Biochemist: The target is a ketosteroid isomerase-like protein from Pseudoteredinibacter: MSAHDKEAIELVYKTLVKSLLKKDFTKARALYVEQGAYVKPDGELTQNDDELHSELERFSTIIANMNLLKRSIHIVDDTALVVVAWHWADDPSDTPEPQRAIDVLRKSACGEWQFIIDNPMGL

The starting nanobody, numbered sequentially, is: QVQLQESGGGLVQAGGSLRLSCVASGRITSKDITVWFRQAPGKERKFVAAIFGKVTYYAESVKGRFTISRDNAKNTVHLQMNSLKPEDTAVYYCHSRRNSLGLSYWGKGTQVTVSS

The predicted pose of the binder on its target:
């Protein structure tokens, strides 16, 4: 059961990356719950769909430069805490320091996993 | 040790321009999130602008007037401030965050004074 859920969550991330690379914001937005939010640089959440869309547009401009190192998925019931370690692909360091995203996903009544909080800056 | 140094503040008349710089040394890379905050006397520190990778963010009160940019070769973030208003008067702070460790670093601030 948990292994199946982890695979489903991995597919959500893969779909998000593909959608952002293609700038398919309709498909990307569908991966978030209706009240889904993004943590902005000032530490506040997006408050509406227009702000979330703006963040997805910004995300699409950097996604190709984000190299995944590891995704750690922790599931309790219908809630997942996901910690994503990644680094900038063009970091010139021999040992680039990883960045950390900290995301929350929810499994819907129909069994689909969706983002509640997207937090790629790890704020 | 990581150090942030702001420069470029000063006294300017309304409508004028200033260019702030934030130079990082040590282990913080210019690709980390860098934020400019400002604080007027007796007020809370407020967000001005941020840069994360190549993505930029602006407070509504400065959008169209201020531009944040990064010079990776010099490990420097700039804040170009045009069409300055008296309400922009504040100490401007550079803040950088190392995401993986949850550590943050602040500069000492640079005073910007806009006279009417």
């Amino acid at each position: 059961m948990s292994a199946h859920d982890k695979e489903a969550i991995e597919l959500v991330y893969k779909t998000l990356v593909k959608s952002l690379l293609k700038k398919d914001f309709t498909k990307a937005r569908a991966l978030y719950v209706e009240q889904g939010a993004y943590v902005k640089p000032d530490g506040e959440l997006t408050q509406n769909d227009d702000e979330l869309h703006s963040e997805l547009e910004r995300f699409s401009t950097i996604i190709a430069n984000m190299n995944l190192l590891k995704r750690s998925i922790h599931i309790v019931d219908d809630t997942a805490l996901v910690v994503v370690a990644w680094h900038w692909a063009d970091d010139p360091s021999d040992t680039p320091e990883p960045q950390r995203a900290i995301d929350v996903l929810r499994k819907s009544a129909c069994g689909e996993w969706q983002f509640i909080i997207d937090n790629p800056m790890g704020l | 040790q990581v150090q942030l140094q702001e420069s470029g503040g000063g006294l300017v008349q309304a409508g004028g321009s200033l260019r702030l710089s934030c130079v990082a040394s040590g282990r913080i890379t210019s690709k980390d999130i860098t934020v400019w905050f400002r604080q007027a006397p007796g007020k809370e520190r407020k967000f001005v602008a941020a840069i994360f990778g190549k993505v930029t963010y602006y407070a509504e009160s400065v959008k169209g007037r201020f531009t944040i940019s990064r010079d990776n070769a010099k490990n420097t973030v700039h804040l170009q401030m045009n069409s300055l208003k008296p309400e922009d008067t504040a100490v401007y702070y550079c803040h950088s965050r190392r995401n993986s460790l949850g550590l943050s670093y602040w500069g000492k601030g640079t005073q910007v004074t806009v006279s009417s």

Structural biologist: All structures and outcomes here are computed, not measured by experiment.

Biochemist: Binder I33 in CDR1 contacts target P41 and M121, and F52 in CDR2 contacts target I62, W86, W88 and M121. Does I33L+F52W hurt binding?

Structural biologist: No, it is predicted to help, and becomes the baseline. L33 trades target P41 for L123, while W52 adds P120. The larger ring probably fills this hydrophobic patch better, though either substitution could be responsible.

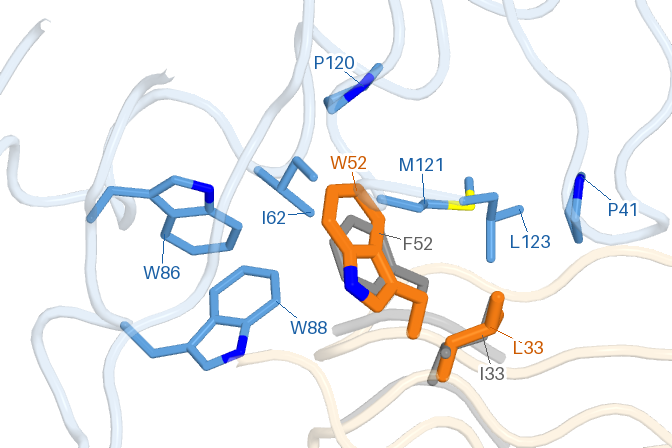
I33L+F52W near target W86, W88 and M121, with old side chains gray, new ones orange and target residues blue. In every panel, a dashed line is a polar contact in that particular model; the text counts only contacts that most of the models share.

Biochemist: L33 meets target M121 and L123, K54 in CDR2 grazes D90, and N99 in CDR3 meets Q99. Which way does L33G+K54R+N99L push binding?

Structural biologist: Downward, in the prediction. R54 makes only glancing contacts, and L99 shifts to target I102 and G122. G33 hardly reaches M121, so lost hydrophobic packing is a plausible cause.

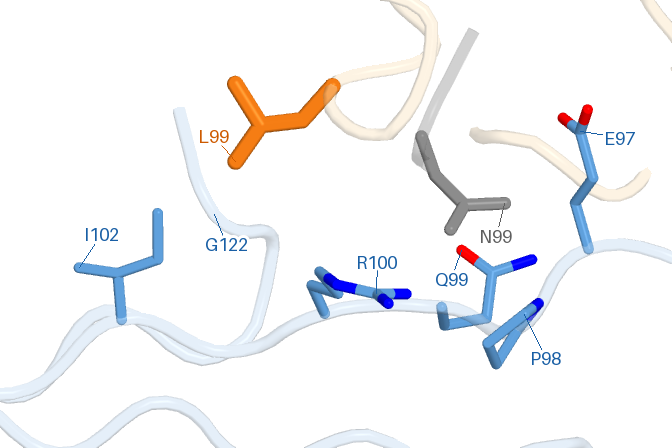
N99L near target Q99, I102 and G122.

Biochemist: Quick question: with those same contacts at L33 and N99, does L33M+N99F improve binding?

Structural biologist: No, modelled binding is worse. F99 stays against target Q99, but M33 swaps L123 for P41, and binder R97 loses its hydrogen bond to target G122's backbone. Either loss may matter.

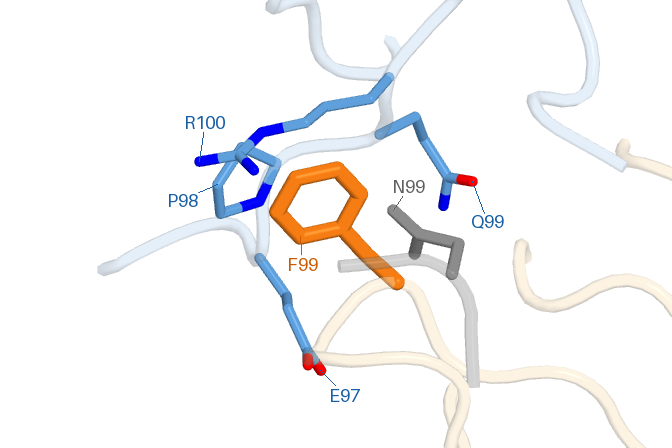
N99F near target Q99 and R100.

Biochemist: R27 in CDR1 brushes target P96, and R98 in CDR3 brushes E97. Does R27G+R98T hurt?

Structural biologist: No, predicted binding is essentially unchanged, so the baseline stands. Neither replacement keeps a steady contact, suggesting these arginines contribute little.

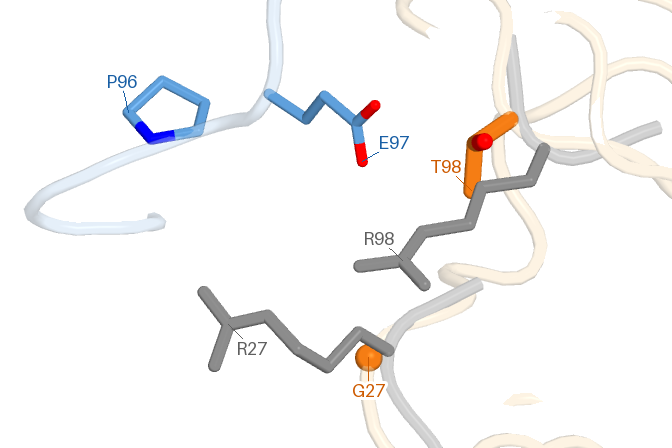
R27G+R98T near target P96 and E97.

Biochemist: Y57 in CDR2 lies against target P41, R58 and M121, and N99 against Q99. Where does Y57F+N99Y send binding?

Structural biologist: Nowhere; the prediction stays put. F57 keeps the same neighbors and Y99 adds target M121. The hydroxyl at 57 seems dispensable here.

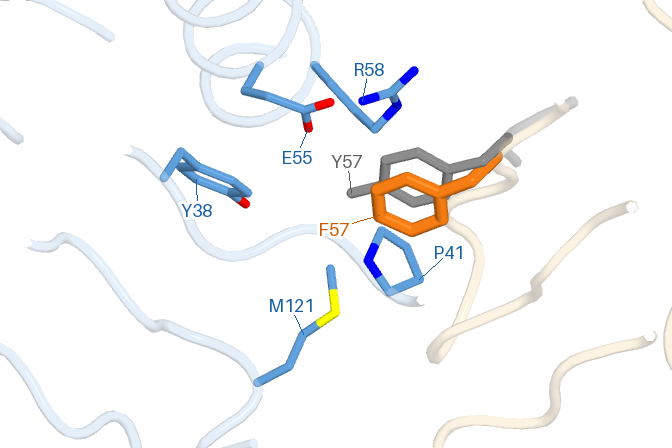
Y57F near target P41, R58 and M121.

Biochemist: T56 in CDR2 skims target R58, and N99 still meets Q99. Does T56N+N99S bind better?

Structural biologist: No, computed binding stays about the same. N56 also skims target R58, and S99 only brushes Q99 and R100. Apparently neither original side chain is essential.

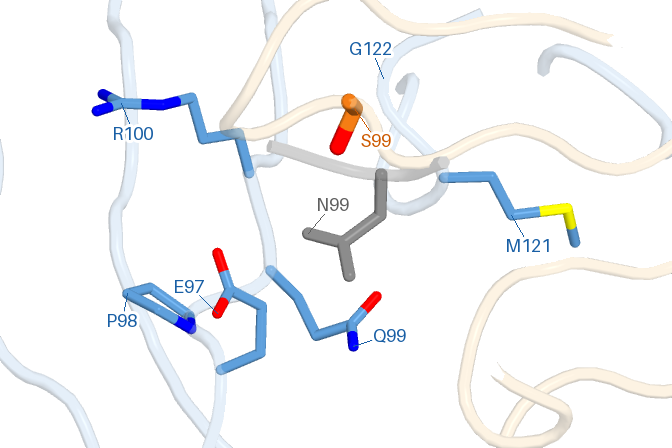
N99S near target Q99 and R100.

Biochemist: K54 grazes target D90, Y57 meets P41, R58 and M121, and S100 in CDR3 hydrogen-bonds to E97. Does K54R+Y57W+S100A hurt?

Structural biologist: No, predicted binding improves greatly, making this the baseline. W57 keeps tyrosine's neighbors and hydrogen-bonds to target E55, A100 rests against E97, and R54 remains peripheral. Binder T56's backbone also bonds to target R58. A broader ring with a hydrogen-bond donor may suit position 57, but no substitution is isolated.

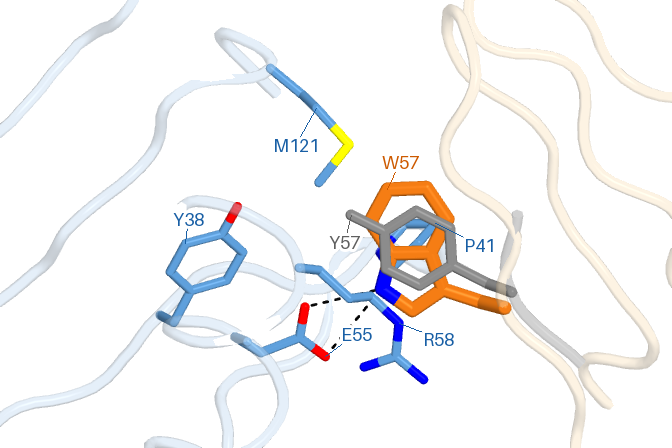
Y57W near target P41, E55, R58 and M121.

Biochemist: V35 in CDR1 just reaches target P41, and W52 sits among I62, W86, W88, P120 and M121. In which direction does V35P+W52F move binding?

Structural biologist: Down, by prediction. P35 has no steady contact, F52 exchanges target P120 for Q99, and binder L33 and A50 lose packing. The smaller ring may fit less snugly, or proline may distort the strand.

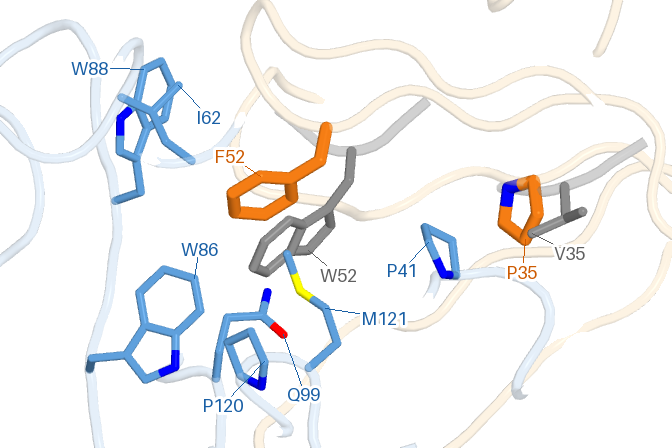
V35P+W52F near target P41, W88 and P120.

Biochemist: K31 in CDR1 contacts target W88 and D91, and W52 occupies its hydrophobic patch. Is K31N+W52M an improvement?

Structural biologist: No, it is expected to bind worse. N31 hydrogen-bonds to target W88, E97 and Q99, but M52 retains only W86 and M121. The polar gains seemingly cannot replace the aromatic packing.

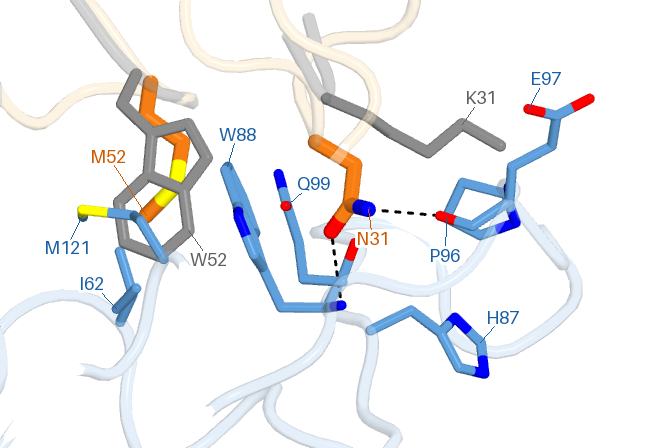
K31N+W52M near target W88, E97 and M121.

Biochemist: R54 grazes target N65 and D90, while W57 meets P41, R58 and M121 and bonds to E55. Does R54K+W57F hurt?

Structural biologist: Yes, it hurts predicted binding. K54 gains a salt bridge to target D90, while F57 keeps its neighbors but cannot bond to E55. That points tentatively to tryptophan's size and ring NH.

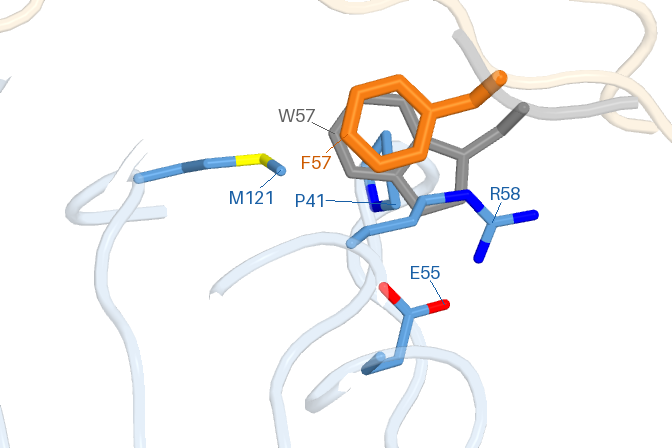
W57F near target P41, E55 and R58.

Biochemist: W57 has those same partners, and R97 in CDR3 leans on target L123. Which way does W57R+R97H take binding?

Structural biologist: Sharply downward in the model, with no reliable pose, so contacts cannot explain it. Arginine beside target R58 might be repelled.

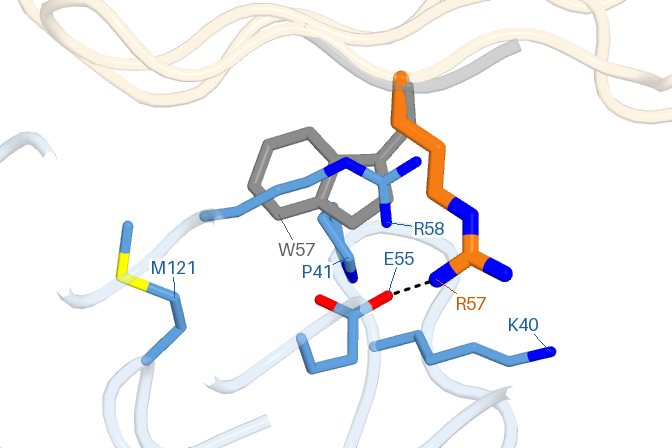
W57R near target E55 and R58.

Biochemist: L33 touches target P41, M121 and L123, and W52 shares M121. Does L33K+W52F bind better?

Structural biologist: No, the prediction is far worse, and the binder cannot be placed confidently. Burying lysine's charge among nonpolar residues is probably costly, on top of shrinking the ring.

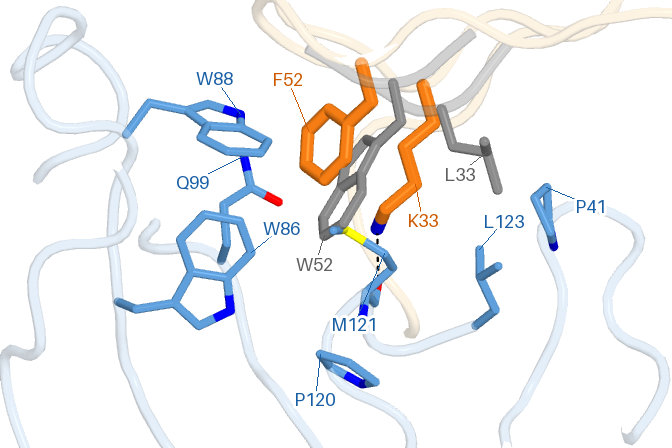
L33K+W52F near target P41, M121 and L123.

Biochemist: Y58 in CDR2 has no steady target contact, and R98 brushes target E97. Does Y58L+R98N hurt?

Structural biologist: No, it helps predicted binding and becomes the baseline. Neither new residue holds a contact. Binder W57 now also presses against target E55, while K31 and R97 lose some packing. The contacts leave the gain unexplained.

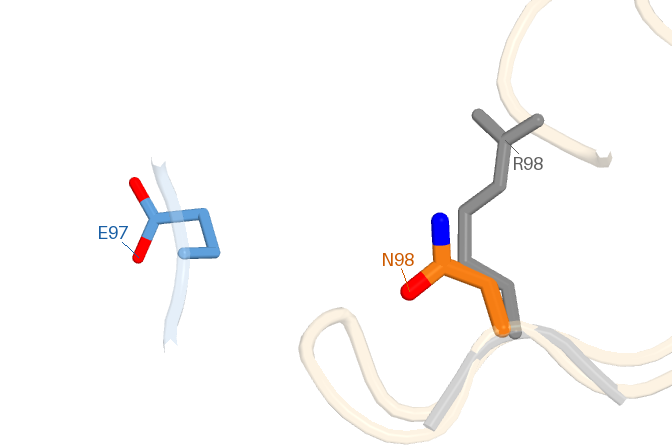
R98N near target E97.

Biochemist: K31 now forms a salt bridge with target D91, R54 forms one with D90 and touches I62, and W52 fills its patch. Where does K31R+W52A+R54H push binding?

Structural biologist: Far downward, as modelled. R31 engages target W88 and D90, but H54 loses contact and A52 keeps only M121. Emptying the hydrophobic patch is the likeliest cause.

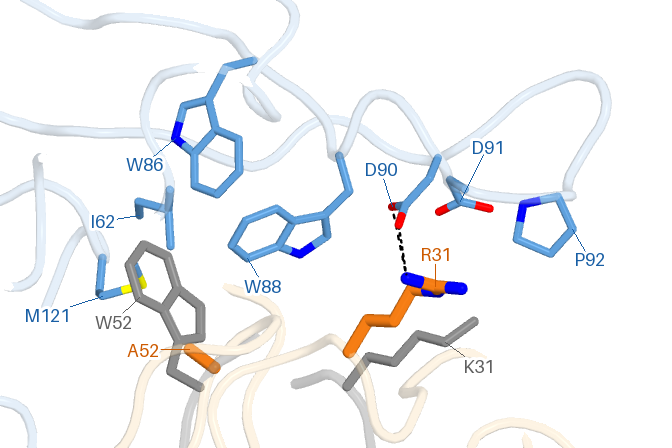
K31R+W52A near target W88, D90 and M121.

Biochemist: V55 in CDR2 rests on target R58, and W52 spans I62, W86, W88, P120 and M121. Does W52L+V55I improve binding?

Structural biologist: No, computed binding is much worse. I55 adds target I62, but L52 retains only W88 and M121. Hydrophobicity without a broad ring appears insufficient.

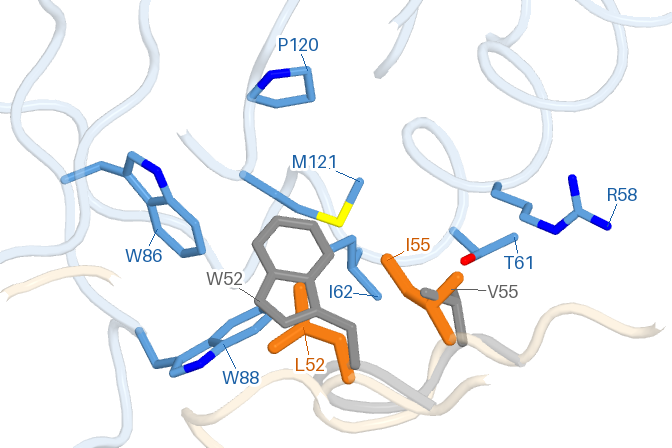
W52L+V55I near target I62, W88 and M121.

Biochemist: W52 has the same partners, R54 pairs with target D90, and W57 meets P41, E55, R58 and M121. Does W52L+R54K+W57F hurt?

Structural biologist: Yes, predicted binding falls steeply, leaving no trustworthy pose. Replacing both tryptophans plausibly removes the main anchors.

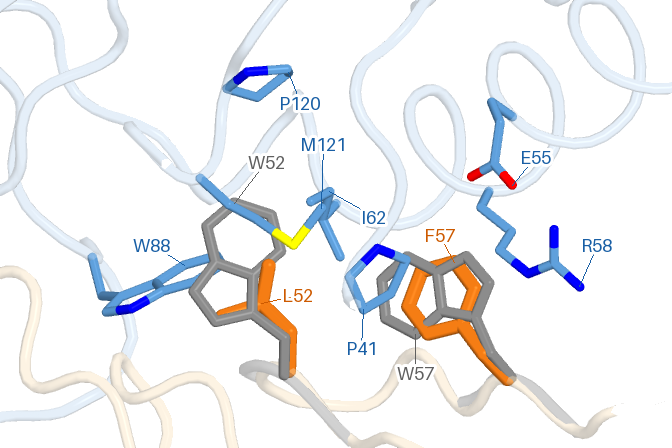
W52L+W57F, laid onto the earlier design's pose, near target P41, R58 and W88.

Biochemist: D32 in CDR1 has no steady contact, and L101 in CDR3 grazes target E97. In which direction does D32F+L101T push binding?

Structural biologist: Upward in the prediction, so it becomes the baseline. F32 only skims target E97, and T101 holds no contact. Binder K31 switches its salt bridge from target D91 to D94 and engages W88. Removing an acid near this acidic loop may help, though that is uncertain.

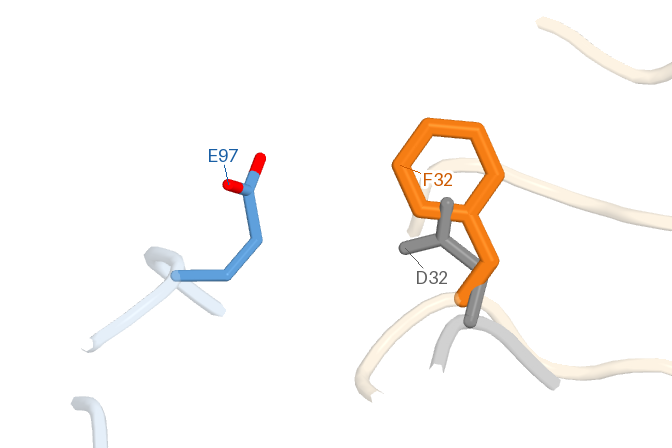
D32F near target E97.

Biochemist: Which design is best overall?

Structural biologist: That variant, predicted to bind far better than the start, with a confidently modelled interface. It carries D32F+I33L+F52W+K54R+Y57W+Y58L+R98N+S100A+L101T: QVQLQESGGGLVQAGGSLRLSCVASGRITSKFLTVWFRQAPGKERKFVAAIWGRVTWLAESVKGRFTISRDNAKNTVHLQMNSLKPEDTAVYYCHSRNNATGLSYWGKGTQVTVSS

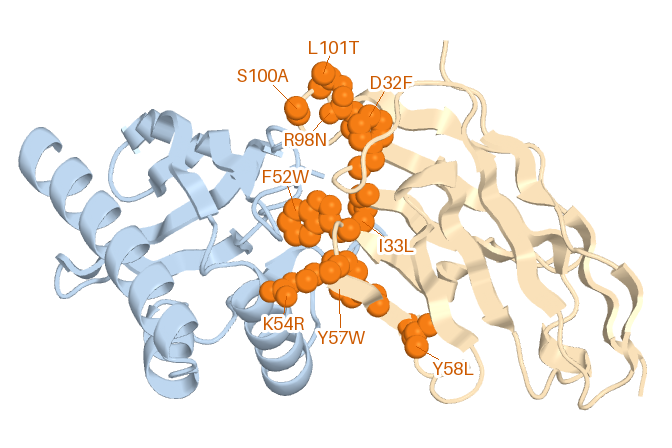
The final complex, with the target pale blue, the binder pale orange and side chains differing from the start as orange spheres.

Biochemist: What does this target want from a binder?

Structural biologist: The predictions favor tryptophan at binder 52, against target I62, W86, W88 and M121, and at 57, against P41 and R58 with a hydrogen bond to E55. Leucine at 33 covers the neighboring nonpolar surface, including target L123. Around that core, binder K31 and R54 pair with target D94 and D90, and R97 bonds to the backbone of M121 and G122. Binder positions 27, 56 and 98 look tolerant, and 99 accepts serine or tyrosine.

The predictions argue against smaller residues at 52, glycine or lysine at 33, and arginine at 57. Since substitutions always come in groups, each preference is an inference, best supported at 52.